The target is a serine/threonine protein kinase, or possibly one domain of it.

Target sequence: MTKLTKNISRHEVECKCNGSFGVCHAKGIDIEAALIVQDACDHFAEKRGLERSIVLINSASRCAGYNDAPVSEGGAGGSKNSYHKTAMAIDHRIQGVSIKDLYDYYNKKYPNRLGLGYYPPNEEKGTRGFVHLDSRSRRARW

Starting binder sequence: QSPEEEAREYEDLAMEALYRKYRQGRISREEAIERATEHLRLIARSYGRRSLVRALRRRFERMLRQ

Predicted starting complex, target first:
């Protein structure tokens, strides 16, 4: 099966390293995180009158080498304690849904758990923005 | 794969994942039930299976006692 959930393929959650840091075992994701993102896809498709959403995944599972290496060296430049390294995090957006609306959906629905990071669009850099979501038991917001 | 088979697969994956987290001591029994039930409700919405959530939760509760 090539799908992880209805809107997420297995390939989309794999590490982006392309073997640049040796053999990579970061291929899967915590199914709880994937199901939470799938719920958002279903919610916004219904709200917008669409058959389905289009989710755009920037990054999910990361091997240690890729996560820790700086962007200048082709890495992700991530935190050493990142939940991407434990295959629990998904950086994503939903086409046609503002980053604020996506973040607010998760924040309201999960008041007592998840890591959620708000990364708005940056017009000067031409970046679209994203929400970081990880399936941790405790609440973290940034 | 039919939608029904897909839904059952996701139900089983969610329950298995929460069972493993519980057995590993990462979450309490009560938290495992709560989180599994929420996942089951999400799946039920996506596949039109809302009538099954109570039965699946009860099955998961029995699984946790094993």
């Amino acid at each position: 099966m090539t799908k992880l959930t209805k809107n997420i393929s297995r390939h989309e959650v794999e590490c982006k390293c392309n073997g640049s840091f040796g053999v990579c075992h970061a291929k899967g994701i915590d199914i709880e995180a994937a199901l939470i993102v799938q719920d958002a896809c279903d919610h916004f498709a219904e709200k917008r009158g669409l058959e389905r959403s289009i989710v755009l995944i920037n990054s999910a599972s990361r091997c240690a080498g890729y996560n820790d290496a700086p962007v200048s060296e082709g890495g992700a430049g991530g935190s050493k304690n990142s939940y991407h390294k434990t295959a629990m995090a998904i950086d994503h957006r939903i086409q046609g849904v503002s980053i604020k609306d996506l973040y607010d959906y998760y924040n309201k629905k999960y008041p007592n758990r998840l890591g959620l990071g708000y990364y708005p669009p940056n017009e000067e850099k031409g970046t679209r923005g994203f929400v970081h979501l990880d399936s941790r038991s405790r609440r973290a917001r940034w | 794969q039919s939608p029904e088979e897909e839904a059952r697969e996701y139900e089983d994956l969610a329950m298995e994942a929460l069972y493993r987290k519980y057995r590993q001591g990462r979450i309490s029994r009560e938290e495992a039930i709560e989180r599994a039930t929420e996942h089951l409700r999400l799946i039920a919405r996506s596949y039109g299976r809302r009538s099954l959530v109570r039965a699946l939760r009860r099955r998961f509760e029995r699984m946790l006692r094993q």

Nothing here is measured: every structure and every effect on binding is a computed prediction.

## Trial 1: I27N+L42E

The predicted outcome of I27N+L42E is a large loss of binding. In the starting design, the binder's loop residue Ile27 grazes the target's Ser137, and Leu42, on helix 2, rests against the target's Asp39. The variant cannot be placed reliably on the target, so its contacts are unknown. Both swaps replace a hydrophobic side chain with a polar one, and their effects cannot be separated. The starting design remains the parent.

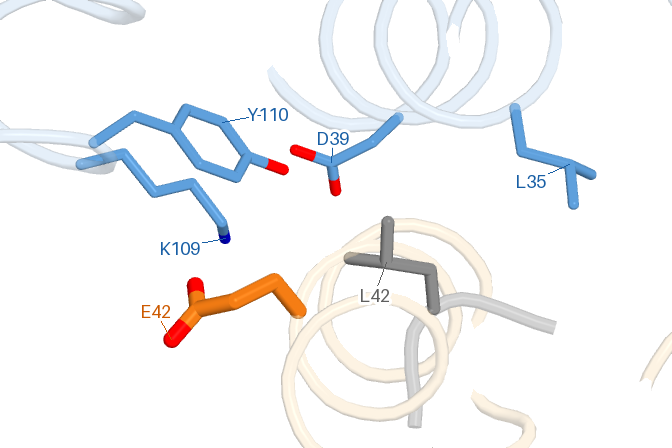
L42E, with the variant laid onto the parent's pose, showing the old side chain in gray, the new one in orange and the target's Leu35, Asp39, Lys109 and Tyr110 in blue. These views use one predicted model apiece and draw its polar contacts as dashes; the text goes by what most predictions agree on, which may be fewer bonds.

## Trial 2: A17N

With A17N, the binder is predicted to hold the target more tightly. Ala17, on helix 1, only brushes the target's Ile31. Asn17 settles against that residue and hydrogen-bonds to the target's Asp30, so a small amide plausibly suits this boundary between hydrophobic and acidic surface. Elsewhere, the binder's Arg45 gains a salt bridge to the target's Glu46, and its Ser46 gains a backbone hydrogen bond with the target's Lys6. A17N is carried forward.

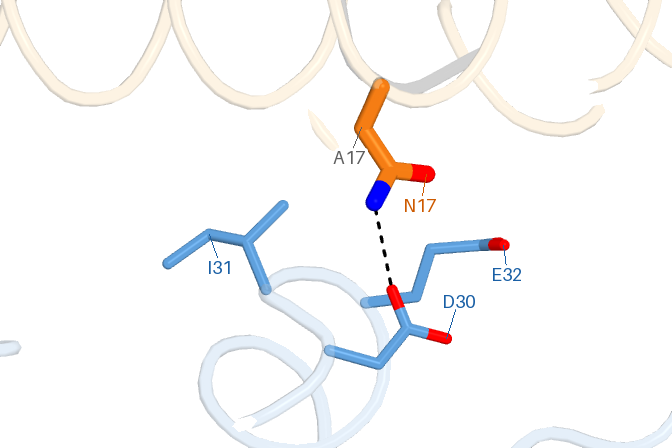
A17N beside the target's Asp30, Ile31 and Glu32.

## Trial 3: E6L+R35D

Relative to the parent, E6L+R35D makes a much poorer binder in the prediction. The parent's Glu6, on helix 1, forms a salt bridge with the target's Lys3. Its Arg35, on helix 2, pairs with the target's Glu32, hydrogen-bonds to Ser137 and lies against Arg113 despite their shared charge. No dependable complex emerges for the variant. Neither replacement could keep the old salt bridge, so either may contribute. Both are dropped.

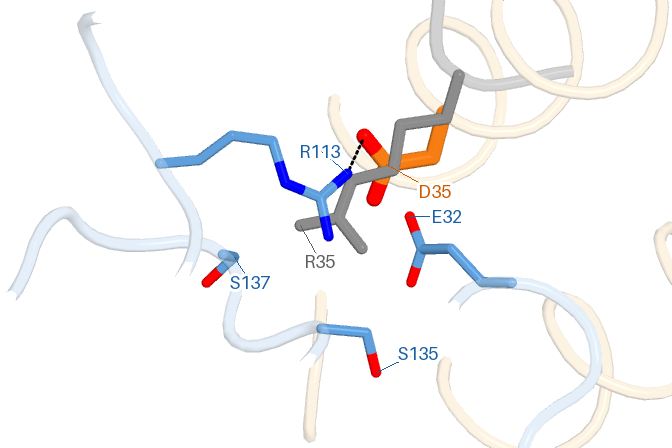
R35D with the target's Glu32, Arg113, Ser135 and Ser137.

## Trial 4: Y10Q

As far as predicted binding goes, Y10Q is strongly beneficial. Tyr10, on helix 1, lies against the target's loop residues Leu4 and Thr5, and Gln10 touches the same pair. The binder's His39 also loses its contact with the target's Ile36. These contacts do not explain the gain, although a slimmer, flexible side chain may fit beside the loop more easily than a ring. Y10Q joins A17N in the parent.

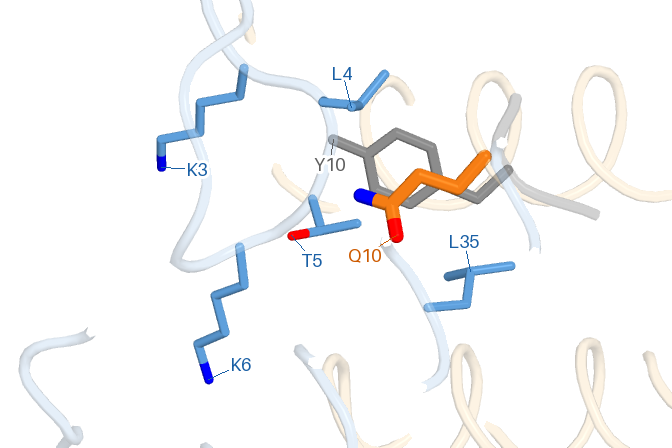
Y10Q alongside the target's Lys3, Leu4, Thr5, Lys6 and Leu35.

## Trial 5: A14I+A55R

Checked in silico, A14I+A55R looks like an upgrade. Ala14, on helix 1, just reaches the target's Ile31 and Leu35, whereas Ile14 nestles against both and against Glu32. The binder's His39 regains the target's Ile36. Position 55, on helix 3, makes no lasting contact as either alanine or arginine. Better filling of the hydrophobic patch is a plausible explanation, but neither swap is tested alone. Both are carried forward.

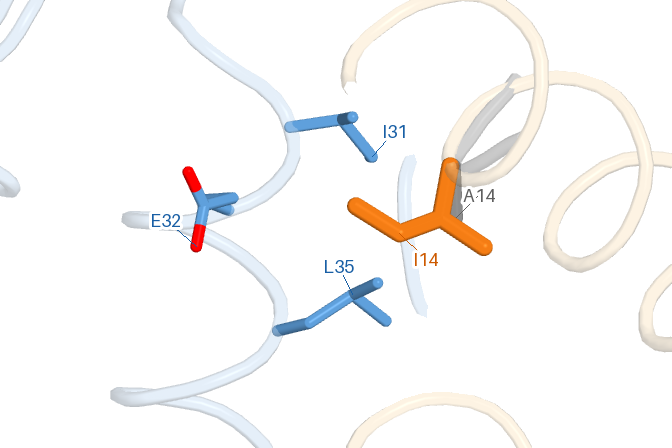
A14I facing the target's Ile31, Glu32 and Leu35.

## Trial 6: L18H+S46T

Set against the parent, the L18H+S46T variant has far inferior predicted binding. Leu18, on helix 1, leans on the target's Glu32. Ser46, on helix 2, hydrogen-bonds to the target's Asp42 and makes the backbone hydrogen bond with Lys6. The variant's position on the target is too uncertain to yield contacts. Threonine's extra methyl might crowd its site, or histidine might be a poor substitute for leucine. The parent is unchanged.

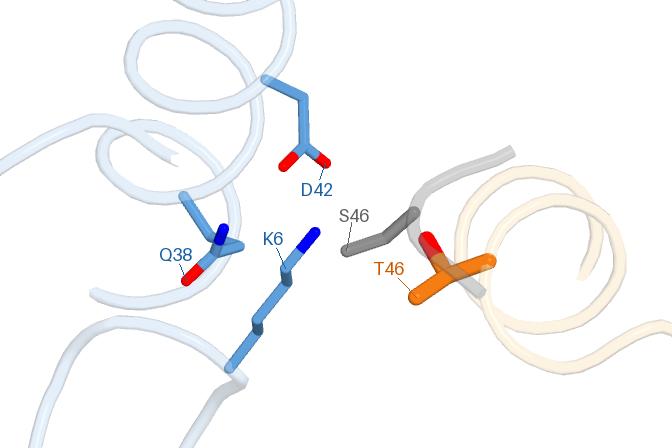
S46T near the target's Lys6, Gln38 and Asp42.

## Trial 7: Q10A+S46Q

The computed outcome of Q10A+S46Q is a large loss of binding. Ala10 gives up the contact that Gln10 makes with the target's Thr5. Gln46 lies against the target's Lys6 and Gln38 but makes neither of serine's hydrogen bonds. On helix 1, Leu13 and Ile14 come away from the target's Ile31, and Glu9 trades its salt bridge with the target's Arg10 for a contact with Met1. The pair seems to disturb how the binder sits, and is discarded.

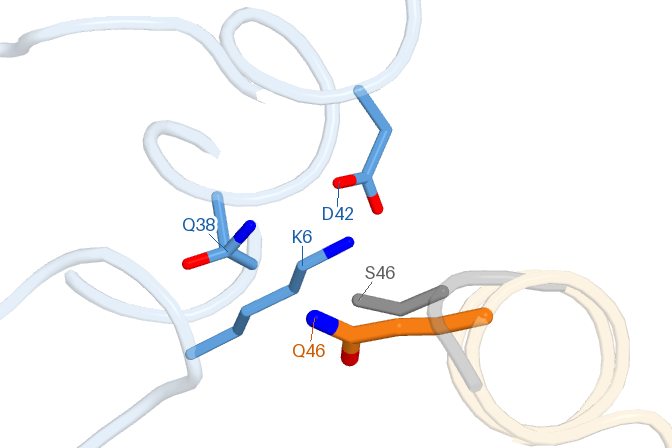
S46Q with the target's Lys6, Gln38 and Asp42.

## Trial 8: E9D

With E9D, the binder is expected to bind about as well as the parent. Glu9, on helix 1, forms a salt bridge with the target's Arg10. Aspartate keeps the charge but is one carbon shorter, and it finds no regular partner. That bridge therefore appears to add little. The parent keeps Glu9.

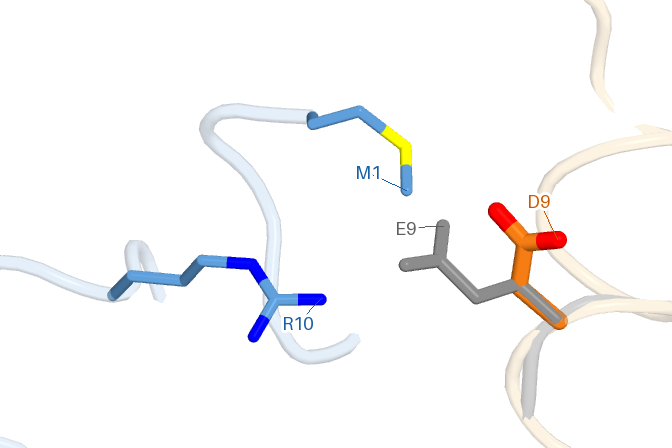
E9D with the target's Met1 and Arg10.

## Trial 9: H39W+L42E

Relative to the parent, H39W+L42E yields a far weaker predicted binder. Trp39, on helix 2, preserves histidine's hydrogen bond to the target's Glu32 and its contacts with Glu32, Leu35 and Ile36. Glu42 puts a negative charge near the target's Asp39 and Asp42. The binder gains contacts at the target's Lys6, while helix 1 loses those with Lys3, Thr5 and, through Leu18, Glu32. Tryptophan's bulk, charge repulsion or both may shift the binder. Neither swap is kept.

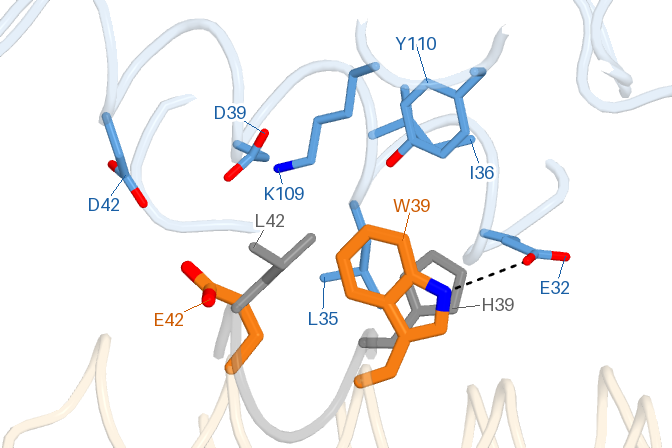
H39W+L42E among the target's Glu32, Leu35, Ile36, Asp39, Asp42 and Lys109.

## Trial 10: L13A+L18K

For modelled binding, L13A+L18K is detrimental. Ala13, on helix 1, still touches the target's Ile31, though with less hydrophobic surface than leucine offers. Lys18 turns a simple contact with the target's Glu32 into a salt bridge, and the binder's Glu38 gains one with the target's Arg113. However, the binder's Ile14 loses Ile31, its Lys21 loses the target's Asp30, and its Glu9 loses Arg10. The new pairings apparently fail to offset these losses, and the parent stands.

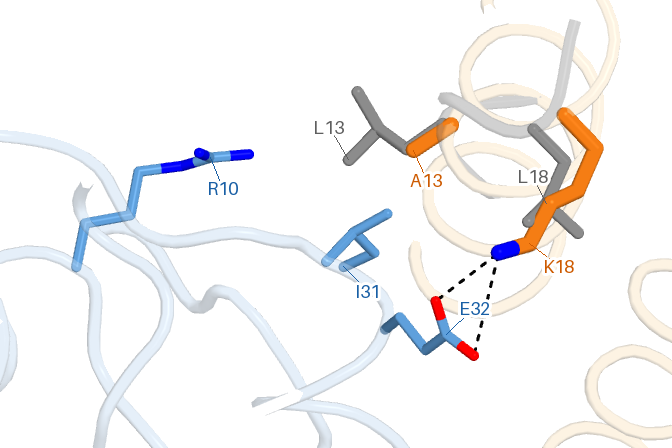
L13A+L18K with the target's Arg10, Ile31 and Glu32.

## Trial 11: S46Q

Checked computationally, S46Q looks like a downgrade. Gln46 touches the target's Lys6 and Asp42 and still hydrogen-bonds to Asp42, but the backbone hydrogen bond with Lys6 disappears. The binder's Gln10, Ile14 and Leu18 lose the target's Thr5, Ile31 and Glu32, respectively, suggesting that the longer side chain nudges the binder out of place. The loss is smaller than in trial 7, which implies that Q10A adds to the damage there. Ser46 stays.

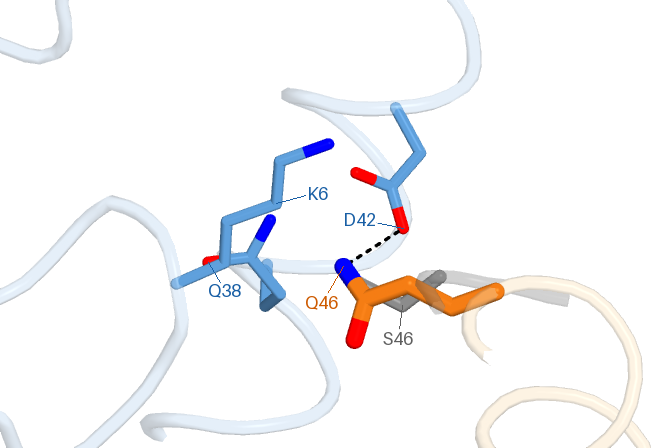
S46Q on its own, next to the target's Lys6, Gln38 and Asp42.

## Trial 12: I14P

When the I14P variant is compared with the parent, its computed binding is far inferior. Ile14 sits against the target's Ile31, Glu32 and Leu35, whereas the proline variant has no trustworthy placement. Proline lacks the backbone NH that a helix needs, so it probably distorts helix 1 as well as removing hydrophobic bulk. The swap is dropped.

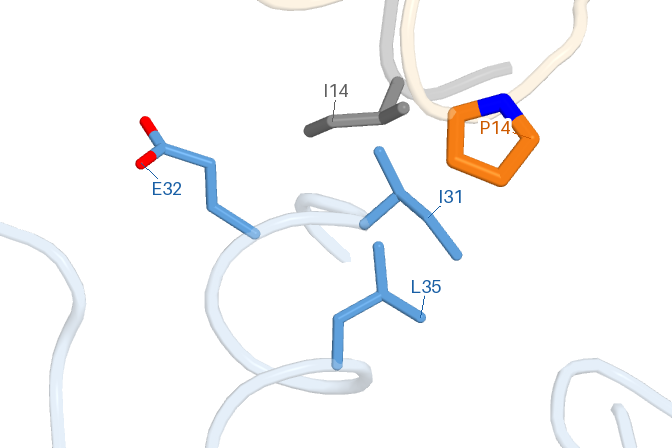
I14P, with the variant laid onto the parent's pose, beside the target's Ile31, Glu32 and Leu35.

## Trial 13: L42F

The predicted outcome of L42F is no real change in binding. Leu42 touches the target's Asp39, and the larger Phe42 also reaches Leu35, Ile36 and Lys109. The binder's Glu38 exchanges its salt bridge with Lys109 for a hydrogen bond to the target's Tyr110, and Glu9 loses the target's Arg10. There seems to be room for a ring here, but the wider contact brings no net benefit. The parent retains Leu42.

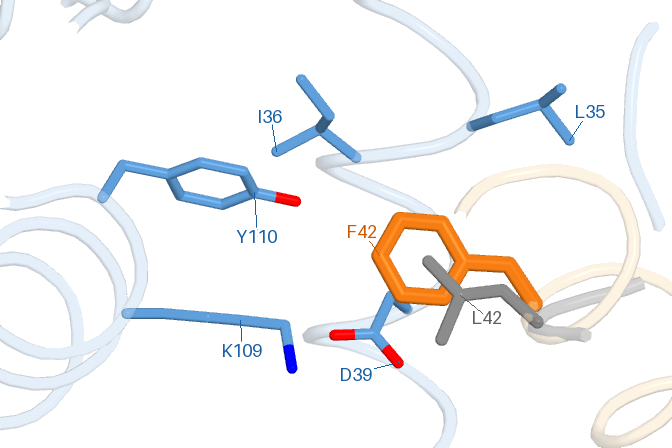
L42F with the target's Leu35, Ile36, Asp39, Lys109 and Tyr110.

## Trial 14: K21E

With K21E, the binder is predicted to hold the target much more loosely. Lys21, on helix 1, forms salt bridges with the target's Asp30 and Glu32, while Glu21 makes no lasting contact. The binder's Glu6 and Leu18 also lose the target's Lys3 and Glu32, respectively. This single swap points to a need for positive charge here, since reversing it likely turns attraction to the acidic patch into repulsion. Lys21 stays.

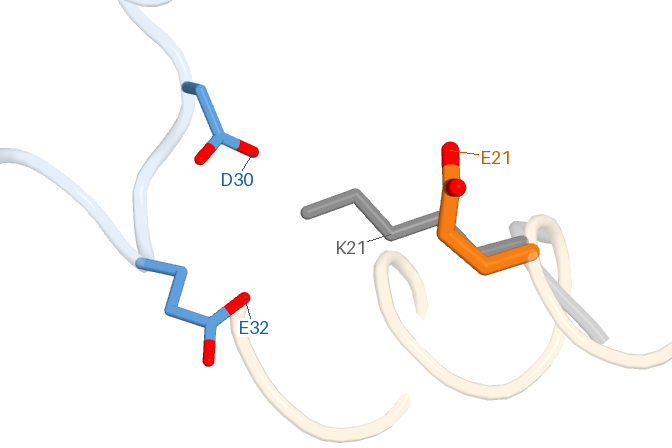
K21E opposite the target's Asp30 and Glu32.

## Trial 15: L18M

Relative to the parent, L18M gives an essentially equivalent binder in the model. Met18 rests on the target's Glu32 as leucine does, consistent with their similar size and hydrophobicity. Elsewhere, the binder's Tyr47 picks up the target's Lys6 and its Ile14 loses the target's Ile31. The swap is not carried forward.

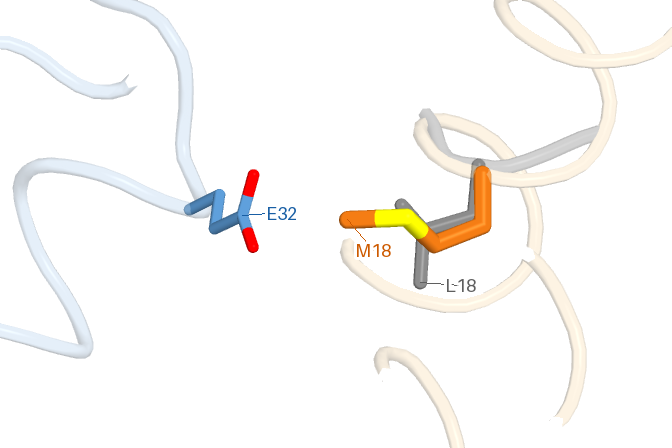
L18M beside the target's Glu32.

## Trial 16: L42A

As far as predicted binding goes, L42A is neutral. Where leucine lies against the target's Asp39, Ala42 only skims Asp39 and Asp42. The binder's Glu38 again switches from the target's Lys109 to Tyr110. With both alanine and phenylalanine tolerated, side-chain size at position 42 seems to matter little. The parent is unchanged.

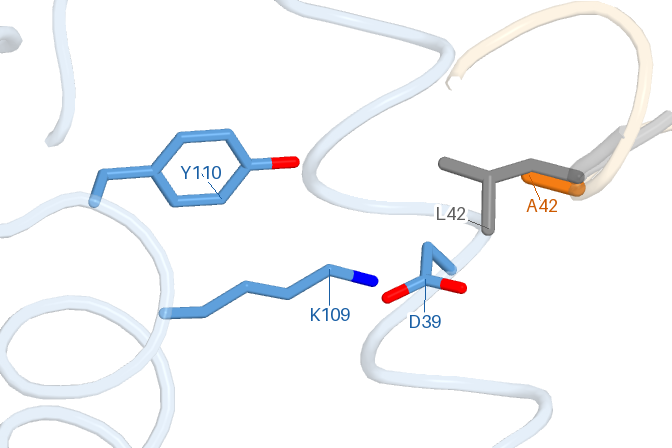
L42A near the target's Asp39, Lys109 and Tyr110.

## Trial 17: L18T+R35W

Checked in silico, L18T+R35W looks like a major downgrade. The shorter Thr18 no longer reaches the target's Glu32. Trp35 lies against the target's Glu32, Arg113 and Ser137, but lacks arginine's salt bridge to Glu32 and hydrogen bond to Ser137. The binder's Glu38 and His39 also lose the target's Lys109 and Ile36, respectively. Both swaps remove an interaction with Glu32, which may explain the result without singling out either. Both are dropped.

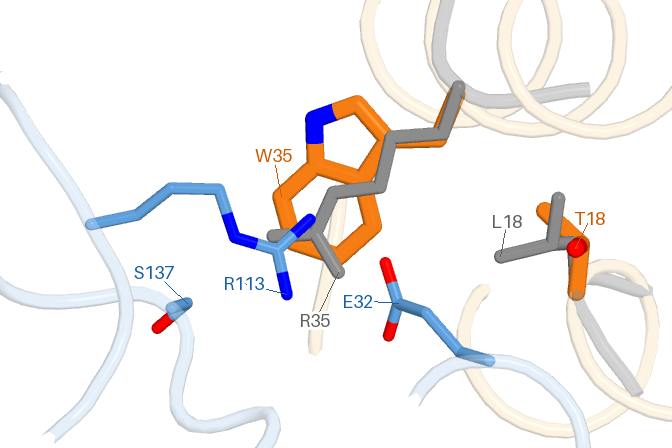
L18T+R35W with the target's Glu32, Arg113 and Ser137.

## Trial 18: L42E+R45A

Set against the parent, L42E+R45A is practically indistinguishable in predicted binding. Glu42 still sits by the target's negatively charged Asp39, but here it also forms a salt bridge with Lys109. Ala45, on helix 2, gives up arginine's bridge to the target's Glu46. Glutamate at 42 is therefore tolerable in this setting. That casts suspicion on I27N and H39W in trials 1 and 9, although R45A could be compensating here. The parent stands.

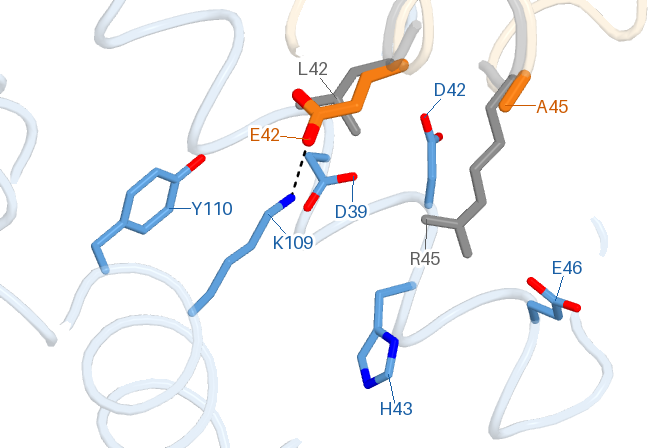
L42E+R45A with the target's Asp39, Asp42, His43, Glu46 and Lys109.

## Trial 19: E31D

The computed outcome of E31D is no appreciable change in binding. The binder's Glu31, on helix 2, only brushes the target's Ser137, and the shorter aspartate loses that touch. Leu18 also comes away from the target's Glu32. Position 31 appears peripheral, and the swap is not kept.

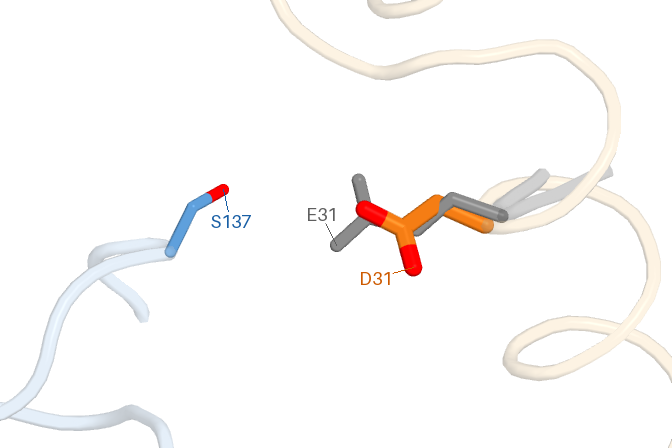
E31D near the target's Ser137.

## The final design

The best design is the one from trial 5, carrying Y10Q+A14I+A17N+A55R. Its predicted binding is far better than that of the starting design, and its interface is modelled with confidence.

Final sequence: QSPEEEAREQEDLIMENLYRKYRQGRISREEAIERATEHLRLIARSYGRRSLVRRLRRRFERMLRQ

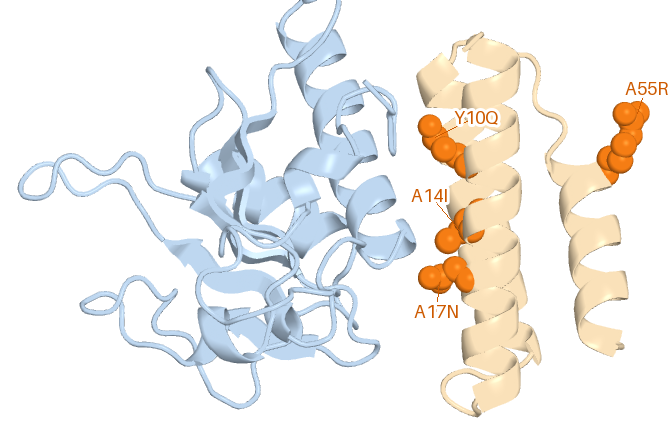
The whole final complex, with the target in pale blue, the binder in pale orange and the side chains that differ from the start as orange spheres.

## What this target wants

The predictions favor a binder whose first two helices cover the target's Ile31, Leu35 and Ile36 with hydrophobic contacts and meet Asp30 and Glu32 with positive charges and hydrogen-bond donors. On the binder, Leu13, Ile14, His39 and Ile43 supply that cover. Single swaps support asparagine over alanine at 17, lysine over glutamate at 21, glutamine over tyrosine at 10, and serine over glutamine at 46, where a small hydrogen-bonding side chain seems to fit beside the target's Lys6 and Asp42.

Arg35 and His39 both engage the target's Glu32, and Glu6 pairs with its Lys3. They look worth keeping, though they are only ever changed alongside other swaps. Binder position 18 accepts leucine or methionine, position 42 tolerates varied side chains, and positions 9 and 31 can be shortened to aspartate.

The predictions argue against proline at 14, negative charge at 21, a longer side chain at 46, and combinations that strip interactions from the target's Glu32. An added salt bridge or a broader contact does not by itself improve predicted binding, so each swap is best judged by what happens across the whole interface.